# Nanobody mutations at a helical site on a DUF2277 protein

A helical surface that mixes alanines with charged and polar side chains poses two chemical problems. Small methyl groups give a binder little to grip unless it fits them closely, while glutamates are costly to cover unless hydrogen bonds or positive charges replace the water around them. The target here, a bacterial DUF2277 domain-containing protein, presented such a surface to a nanobody (VHH).

Target sequence: SGNITLLRGLSPAATEQEIYAAAQEYVRKVGGVSGLTTATKAAVDKAVTAIAAATTQLLAELPERRASEGEPPTRRHTGRETVTEEAS

Starting nanobody: EVQLVESGGGLVQPGRSLTLSCAASGFSFRLYAMGWYRQAPGKQRELVAAILVDDIYYADSVKGRFTISRDNAKNSIYLQMNSLRPEDTALYYCARNSGSLYRLINIVWGQGTQVTVSS

The predicted pose of the binder on its target:
């Protein structure tokens, strides 16, 4: 999925917009929502806000990832990745 | 720039009510735990009430008398303080906490608003 990606360890840190986009994609997928009515919009907005808030707390509370622990550097997706991957 | 601006403090008689307000700016307000803390002279700052999405916490000393609320459209939290007692006298701070309601992570403080309850 395009917006559900590893956010822990991004440099600069994951933005609130990135966190919100991931929450939106999760809710859309599990809720099976492709279009919004007034009723579904309210439920979707509530769920997205709760999940984005929980994700914000998760990322703040998890220990910092360390390169020396064998973890690869976290890379930011631009949303239109193809064959070419960015370095850095 | 994250800013928290408290207002509504003052001098009141025991048994009376006050409403504190905190206007927030510079961040996605609805995603963070917000809280009211207080510090009396010579004492440590203590959590009074906090709110995160639908979860609310109150310190035992204020339950039933104080109510925290959140208005995401106005980027504001409020503290309704009823049945005020002299023991409630303190400098009250608005705070943003990046952690859950019980874990203080990267907390941002306002400047505080004084509440004095005395005859």
């Amino acid at each position: 999925s395009g917006n559900i990606t590893l956010l822990r360890g991004l440099s600069p840190a994951a933005t609130e917009q990135e966190i919100y986009a991931a929450a939106q994609e999760y809710v859309r997928k599990v809720g099976g929502v492709s279009g919004l009515t007034t009723a579904t919009k309210a439920a979707v907005d509530k769920a997205v806000t709760a999940i984005a808030a929980a994700t914000t707390q998760l990322l703040a509370e998890l220990p910092e990832r360390r390169a020396s622990e064998g973890e690869p550097p976290t890379r930011r997706h631009t949303g239109r990745e193809t064959v070419t991957e960015e370095a850095s | 720039e994250v800013q928290l601006v408290e207002s509504g403090g003052g001098l009141v008689q025991p048994g009376r009510s006050l409403t504190l307000s905190c206007a927030a700016s510079g961040f996605s307000f609805r995603l963070y735990a917000m809280g009211w803390y207080r510090q009396a002279p010579g004492k440590q700052r203590e959590l009074v009430a906090a709110i995160l999405v639908d979860d609310i916490y109150y310190a035992d000393s204020v339950k039933g008398r104080f109510t925290i609320s959140r208005d995401n459209a106005k980027n504001s939290i409020y503290l309704q303080m009823n049945s005020l007692r002299p023991e409630d006298t303190a400098l009250y701070y608005c705070a943003r906490n990046s952690g859950s309601l019980y874990r203080l992570i990267n907390i941002v403080w306002g400047q505080g608003t004084q509440v004095t309850v005395s005859s």

All structures and outcomes here were model predictions, so experiments might show different effects on binding. Residues are numbered sequentially along each chain, without an antibody numbering scheme.

In the starting model, S28 and Y32 of the binder's CDR1 loop hydrogen-bonded to target E16, R30 bonded to target Y20, and L31 lay against target A52 and A53. In CDR2, L52 met target Q57 and V53 met target A50. CDR3 gathered S100, R103 and I105 around target E61. Each variant was made from, and compared with, the best design up to that point, called the reference.

## 1. S28R, L31F, S98R and I105F

The variant combining S28R, L31F, S98R and I105F was far inferior to the starting design by the score. It could not be placed reliably on the target. All four side chains had grown, including the serine that bonded to target E16 and the leucine over target A52 and A53. Crowding was a plausible cause, though no single mutation could be blamed.

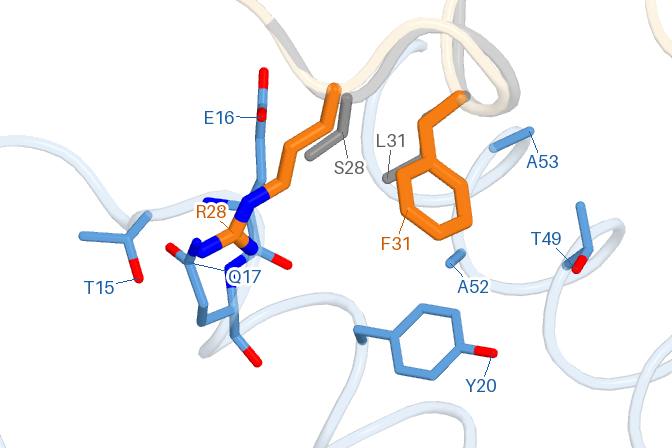
L31F and S28R overlaid on the reference pose near target E16, Y20, A52 and A53, with old side chains gray, new ones orange and target residues blue. Each close-up shows one of several predicted models, with close polar atoms joined by dashes; the description keeps to bonds found in a majority of the models.

## 2. F27Y, Y32K, L52N and S100D

By the score, F27Y, Y32K, L52N and S100D together were much inferior, and no dependable complex emerged. In the reference, binder Y32 had bonded to target E16, and binder S100 to target E61. Losing the aromatic ring or setting an aspartate beside a glutamate could each have hurt, as could the other two mutations.

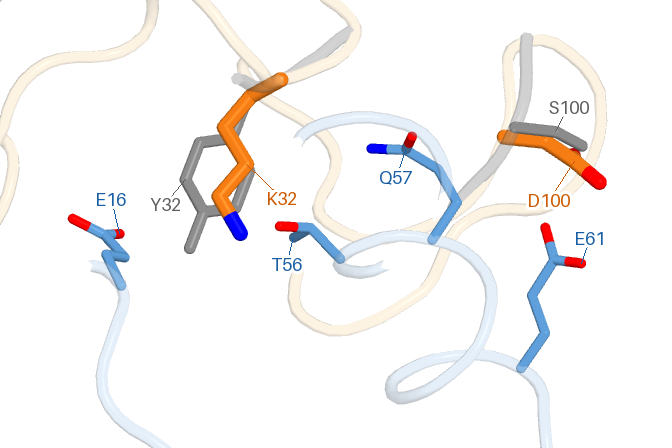
Y32K and S100D superimposed on the reference pose beside target E16, T56, Q57 and E61.

## 3. R30N and Y32Q

Pairing R30N with Y32Q gave a variant that scored as far inferior. Its position on the target was uncertain. Both new amides could form hydrogen bonds, but they may have been too short to reach target Y20 and E16, the respective partners of the arginine and tyrosine.

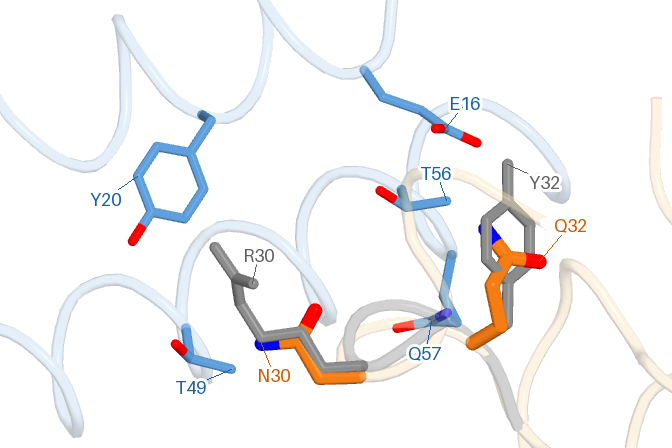
Y32Q and R30N laid over the reference pose, with target E16, Y20, T49 and T56.

## 4. L31N and S98Y

With L31N and S98Y, the design was inferior by a wide margin, and the model settled on no convincing arrangement. Asparagine would have put a polar group against target A52 and A53, where leucine had offered hydrocarbon. Tyrosine might also have overfilled the space where binder S98 grazed target T56, Q57 and A60.

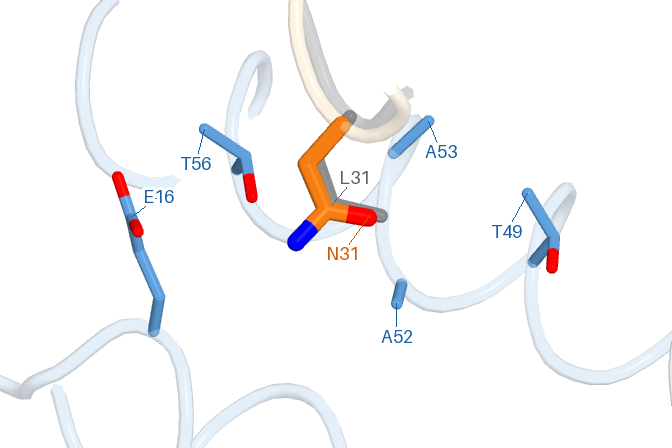
L31N placed on the reference pose among target E16, T49, A52, A53 and T56.

## 5. G99S and I105G

The score rated the combination of G99S and I105G as greatly inferior. No trustworthy contacts could be read from it. Glycine at binder position 105 removed the side chain that had covered target A60 and E61, while serine at 99 added one close to target Q57. Either change might also have reshaped CDR3.

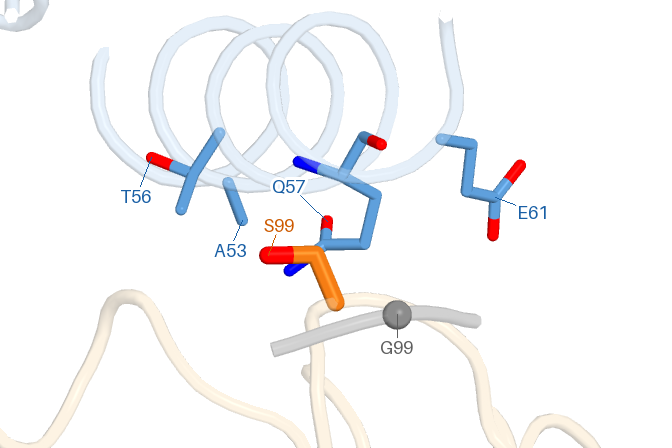
G99S overlaid on the reference pose near target A53, T56, Q57 and E61.

## 6. G99M

On its own, G99M was far inferior by the score, leaving the starting design as the reference. Binder G99 had only brushed target Q57 and E61, yet the variant had no well-defined placement. The position probably lacked room for methionine or needed a backbone shape that glycine adopts more easily.

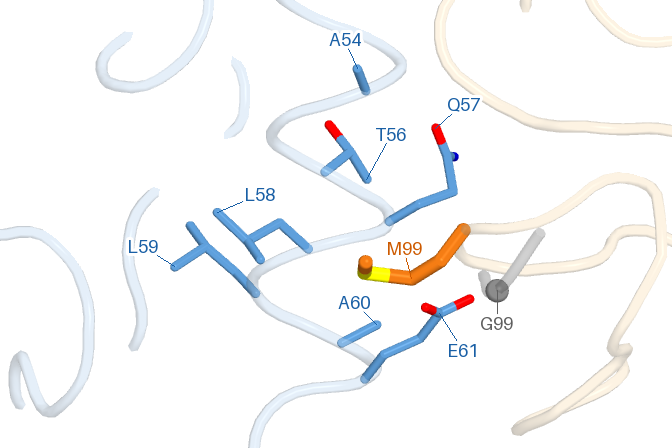
G99M superimposed on the reference pose alongside target T56, Q57, A60 and E61.

## 7. R30Q

R30Q was superior by the score and became the reference. Glutamine kept the arginine's hydrogen bond to target Y20 and its contact with target T49, and also rested against that tyrosine. Next door, binder L31 gained contacts with target E16 and Y20. A shorter, neutral side chain may have let CDR1 sit closer while still reaching its polar partner.

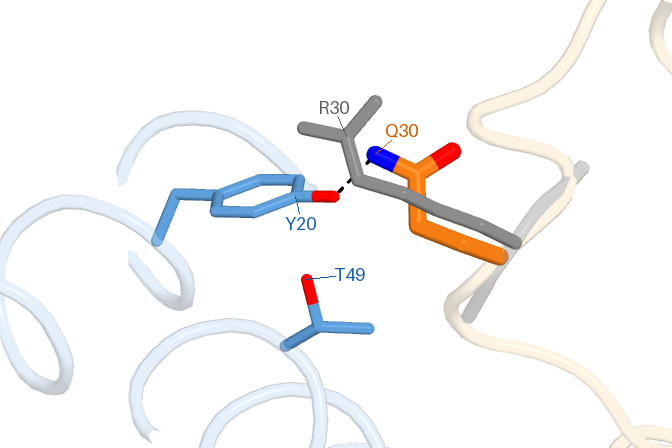
R30Q with target Y20 and T49.

## 8. L31V

The L31V variant scored as inferior to the new reference. Valine touched target A52 and A53 and retained the backbone hydrogen bond to target Q57, but lacked leucine's contacts with target E16 and Y20. Binder S28 also lost a hydrogen bond to target E16, and binder Q30 lost both its bond and its packing with target Y20. One carbon less apparently loosened the neighboring loop residues too.

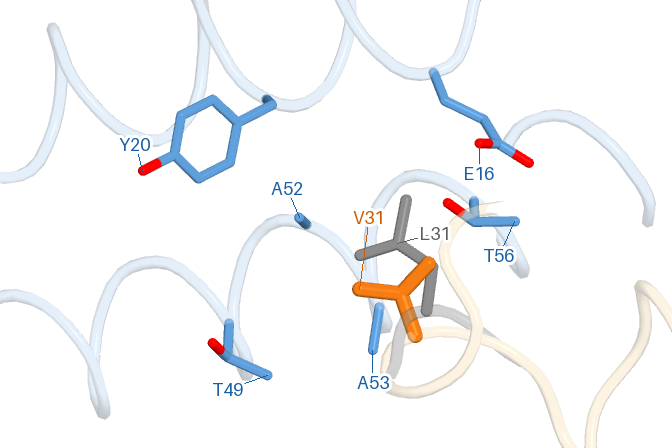
L31V among target E16, Y20, A52 and A53.

## 9. Y32I

Y32I left the design far inferior by the score, without a reliable binding geometry. Tyrosine had hydrogen-bonded to target E16 while lying against both it and target T56. Isoleucine has neither a hydroxyl nor a flat ring, and this single mutation suggested that at least one of those features mattered.

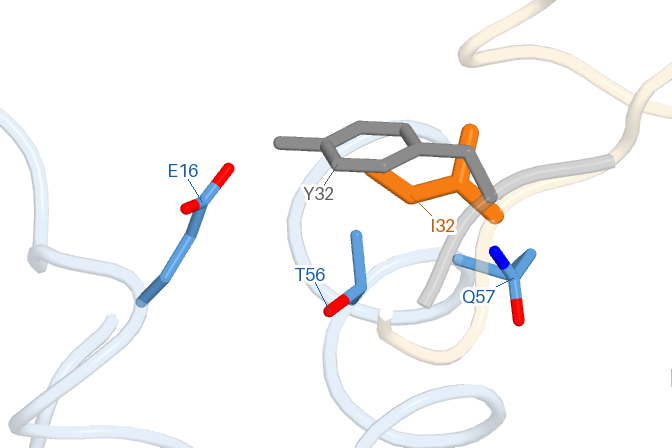
Y32I laid over the reference pose beside target E16, T56 and Q57.

## 10. L31Y

The outcome for L31Y was a much inferior score. Leucine had fitted among target E16, Y20 and A52, whereas the tyrosine variant could not be positioned with confidence. Taken with valine's result, this suggested a narrow size range at binder position 31, although tyrosine's polar hydroxyl may also have been unwelcome.

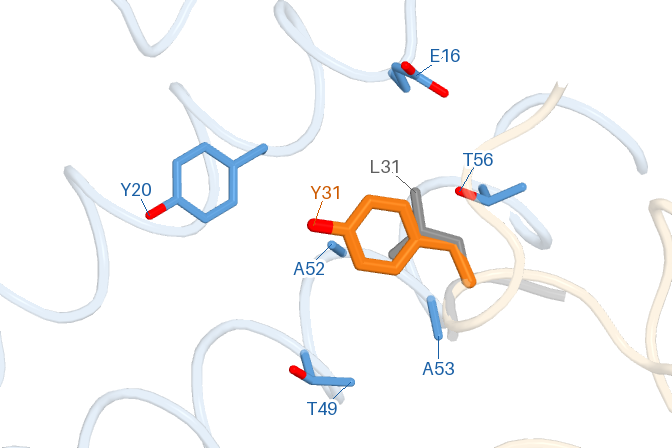
L31Y with target E16, Y20, A52, A53 and T56.

## 11. L31I and I105V

Together, L31I and I105V proved superior by the score, and both joined R30Q in the reference. Binder I31 held leucine's contacts with target E16, Y20 and A52, kept the backbone bond to target Q57, and added target A53. Binder V105 still met target A60 but no longer E61, and binder Q30 stopped packing against target Y20. Isoleucine's different branching may have suited the alanine patch, but neither mutation was tested alone.

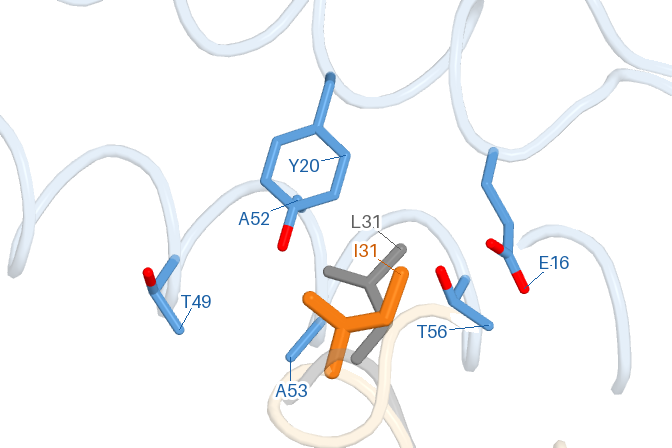
L31I surrounded by target E16, Y20, T49, A52, A53 and T56.

## 12. Y32K and V105F

Against this reference, Y32K with V105F was far inferior by the score. The prediction yielded no credible complex. Lysine might seem a natural partner for target E16, but it could not have reproduced the tyrosine ring's shape, and phenylalanine may have been too bulky beside target A60. Both mutations had appeared in earlier unfavorable combinations, so their separate effects remained unknown.

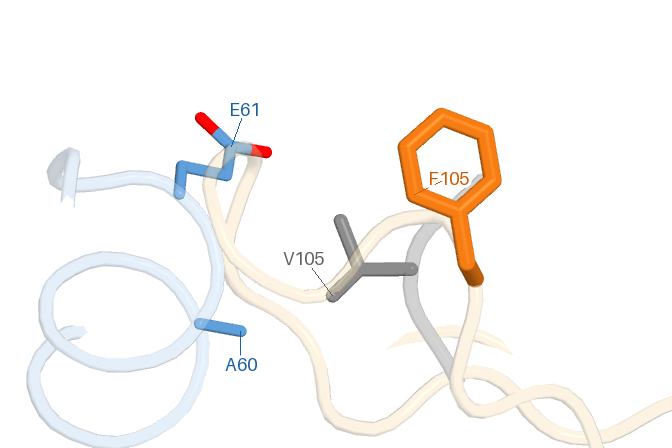
V105F placed on the reference pose next to target A60 and E61.

## 13. S100P

S100P alone was inferior by the score. Serine had hydrogen-bonded to target E61 through both its backbone and its side chain. Proline, which has no backbone NH or hydroxyl, merely leaned on that glutamate, and binder R103 lost its contact with it as well. The carboxylate was probably left short of polar partners.

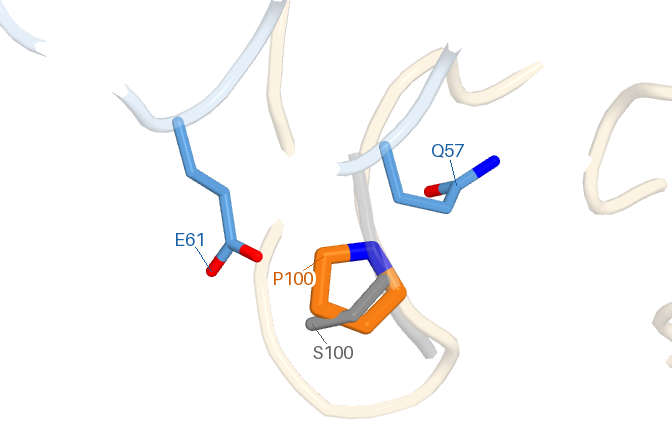
S100P beside target Q57 and E61.

## 14. Y32W, S98N, G99T and S100T

Introducing Y32W, S98N, G99T and S100T produced a greatly inferior score, and the binder's placement was unresolved. Tryptophan removed the hydroxyl available to target E16, while the other mutations enlarged three consecutive residues near target Q57 and E61. Earlier single mutations made binder positions 32 and 99 the likeliest causes, without establishing either.

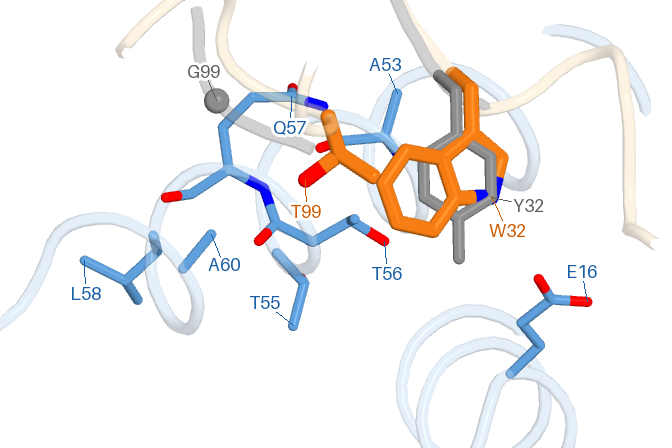
Y32W and G99T overlaid on the reference pose near target E16, T56, Q57 and A60.

## 15. F27Y

F27Y was inferior by a large margin in the score. Phenylalanine had made only glancing contact with target E16, and tyrosine did likewise while also grazing target Q17. Binder S28, however, lost a hydrogen bond to target E16. The added hydroxyl may have disturbed CDR1, though the contacts hardly explained so large a drop.

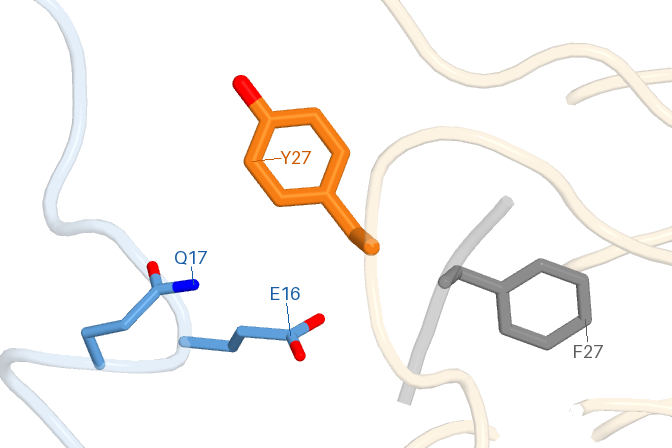
F27Y next to target E16 and Q17.

## 16. Y57K, S98T, S100P and V105I

The variant carrying Y57K, S98T, S100P and V105I was superior by the score, and all four mutations were kept. Binder T98 packed against target A60, which serine had only skimmed, and the restored I105 reached both target A60 and E61. Binder position 57 made no lasting target contact as either tyrosine or lysine.

Binder P100 again gave up serine's hydrogen bonds, this time resting on target Q57 and E61. Here, however, target E61 gained a hydrogen bond from binder Y102, and its packing contact with binder R103 gave way to a salt bridge. These replacement partners may explain why proline was tolerated in this setting, but the gain could not be assigned to any one mutation.

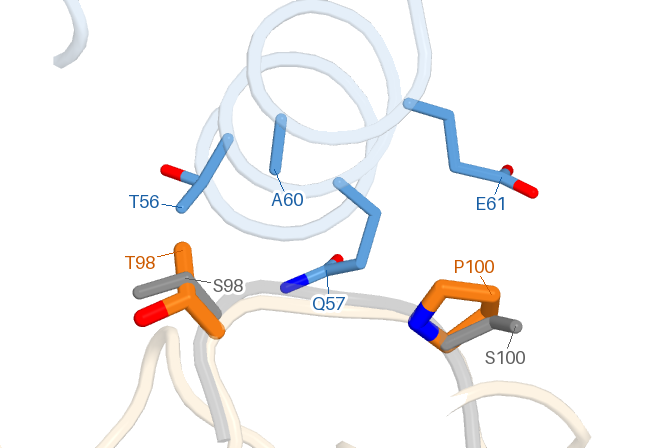
S100P and S98T with target T56, Q57, A60 and E61.

## 17. F27H

By the score, F27H was far inferior and was not retained. Histidine, like phenylalanine, scarcely reached target E16, and the losses came elsewhere. Binder S28 no longer packed against target E16, binder Q30 lost a hydrogen bond to target T49, and binder D54 lost a salt bridge to target K46. Such scattered effects suggested that the nonpolar ring of F27 supported the binder's loop structure.

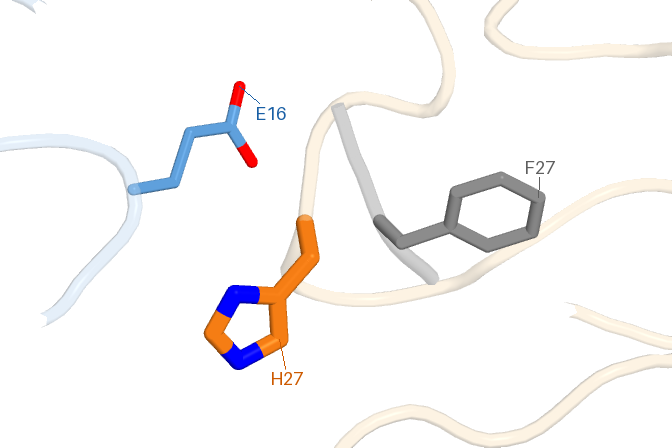
F27H beside target E16.

## The best design and what the target favored

Variant 16 was the best overall and far superior to the start by the score, with moderate confidence in its predicted interface. It carried R30Q, L31I, Y57K, S98T and S100P, while position 105 had returned to isoleucine.

Final nanobody: EVQLVESGGGLVQPGRSLTLSCAASGFSFQIYAMGWYRQAPGKQRELVAAILVDDIKYADSVKGRFTISRDNAKNSIYLQMNSLRPEDTALYYCARNTGPLYRLINIVWGQGTQVTVSS

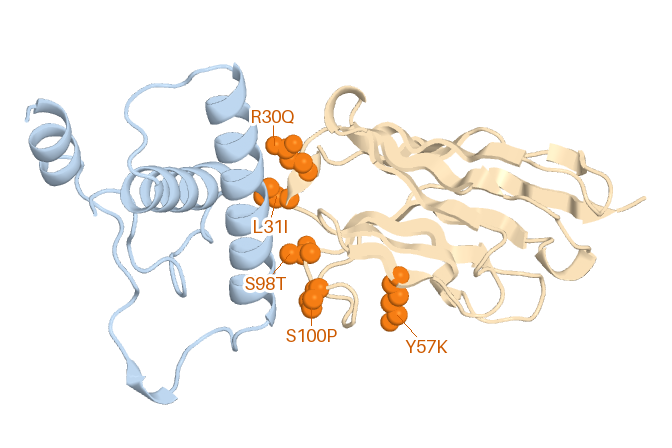
The whole final complex, with the target pale blue, the binder pale orange and side chains that differ from the start shown as orange spheres.

In CDR1, the predictions favored hydroxyl groups at binder S28 and Y32 to satisfy target E16, and glutamine at 30 to bond with target Y20 and T49. Binder position 31 suited a medium aliphatic side chain, isoleucine or leucine, over target A52 and A53. In CDR2, the best model placed L52 against target Q57 and acidic D54 opposite target K46.

In CDR3, the predictions favored modest side chains over target A60, such as T98 and I105, along with polar partners for target E61. These came either from binder S100 or, in the best design, from Y102 and R103.

The predictions argued against shrinking binder position 31 or making it aromatic, and against taking hydrogen bonds from target E61 without replacing them. Every variant that altered binder Y32, F27 or G99 was far inferior, so the models favored keeping all three, even though the latter two made little contact with the target.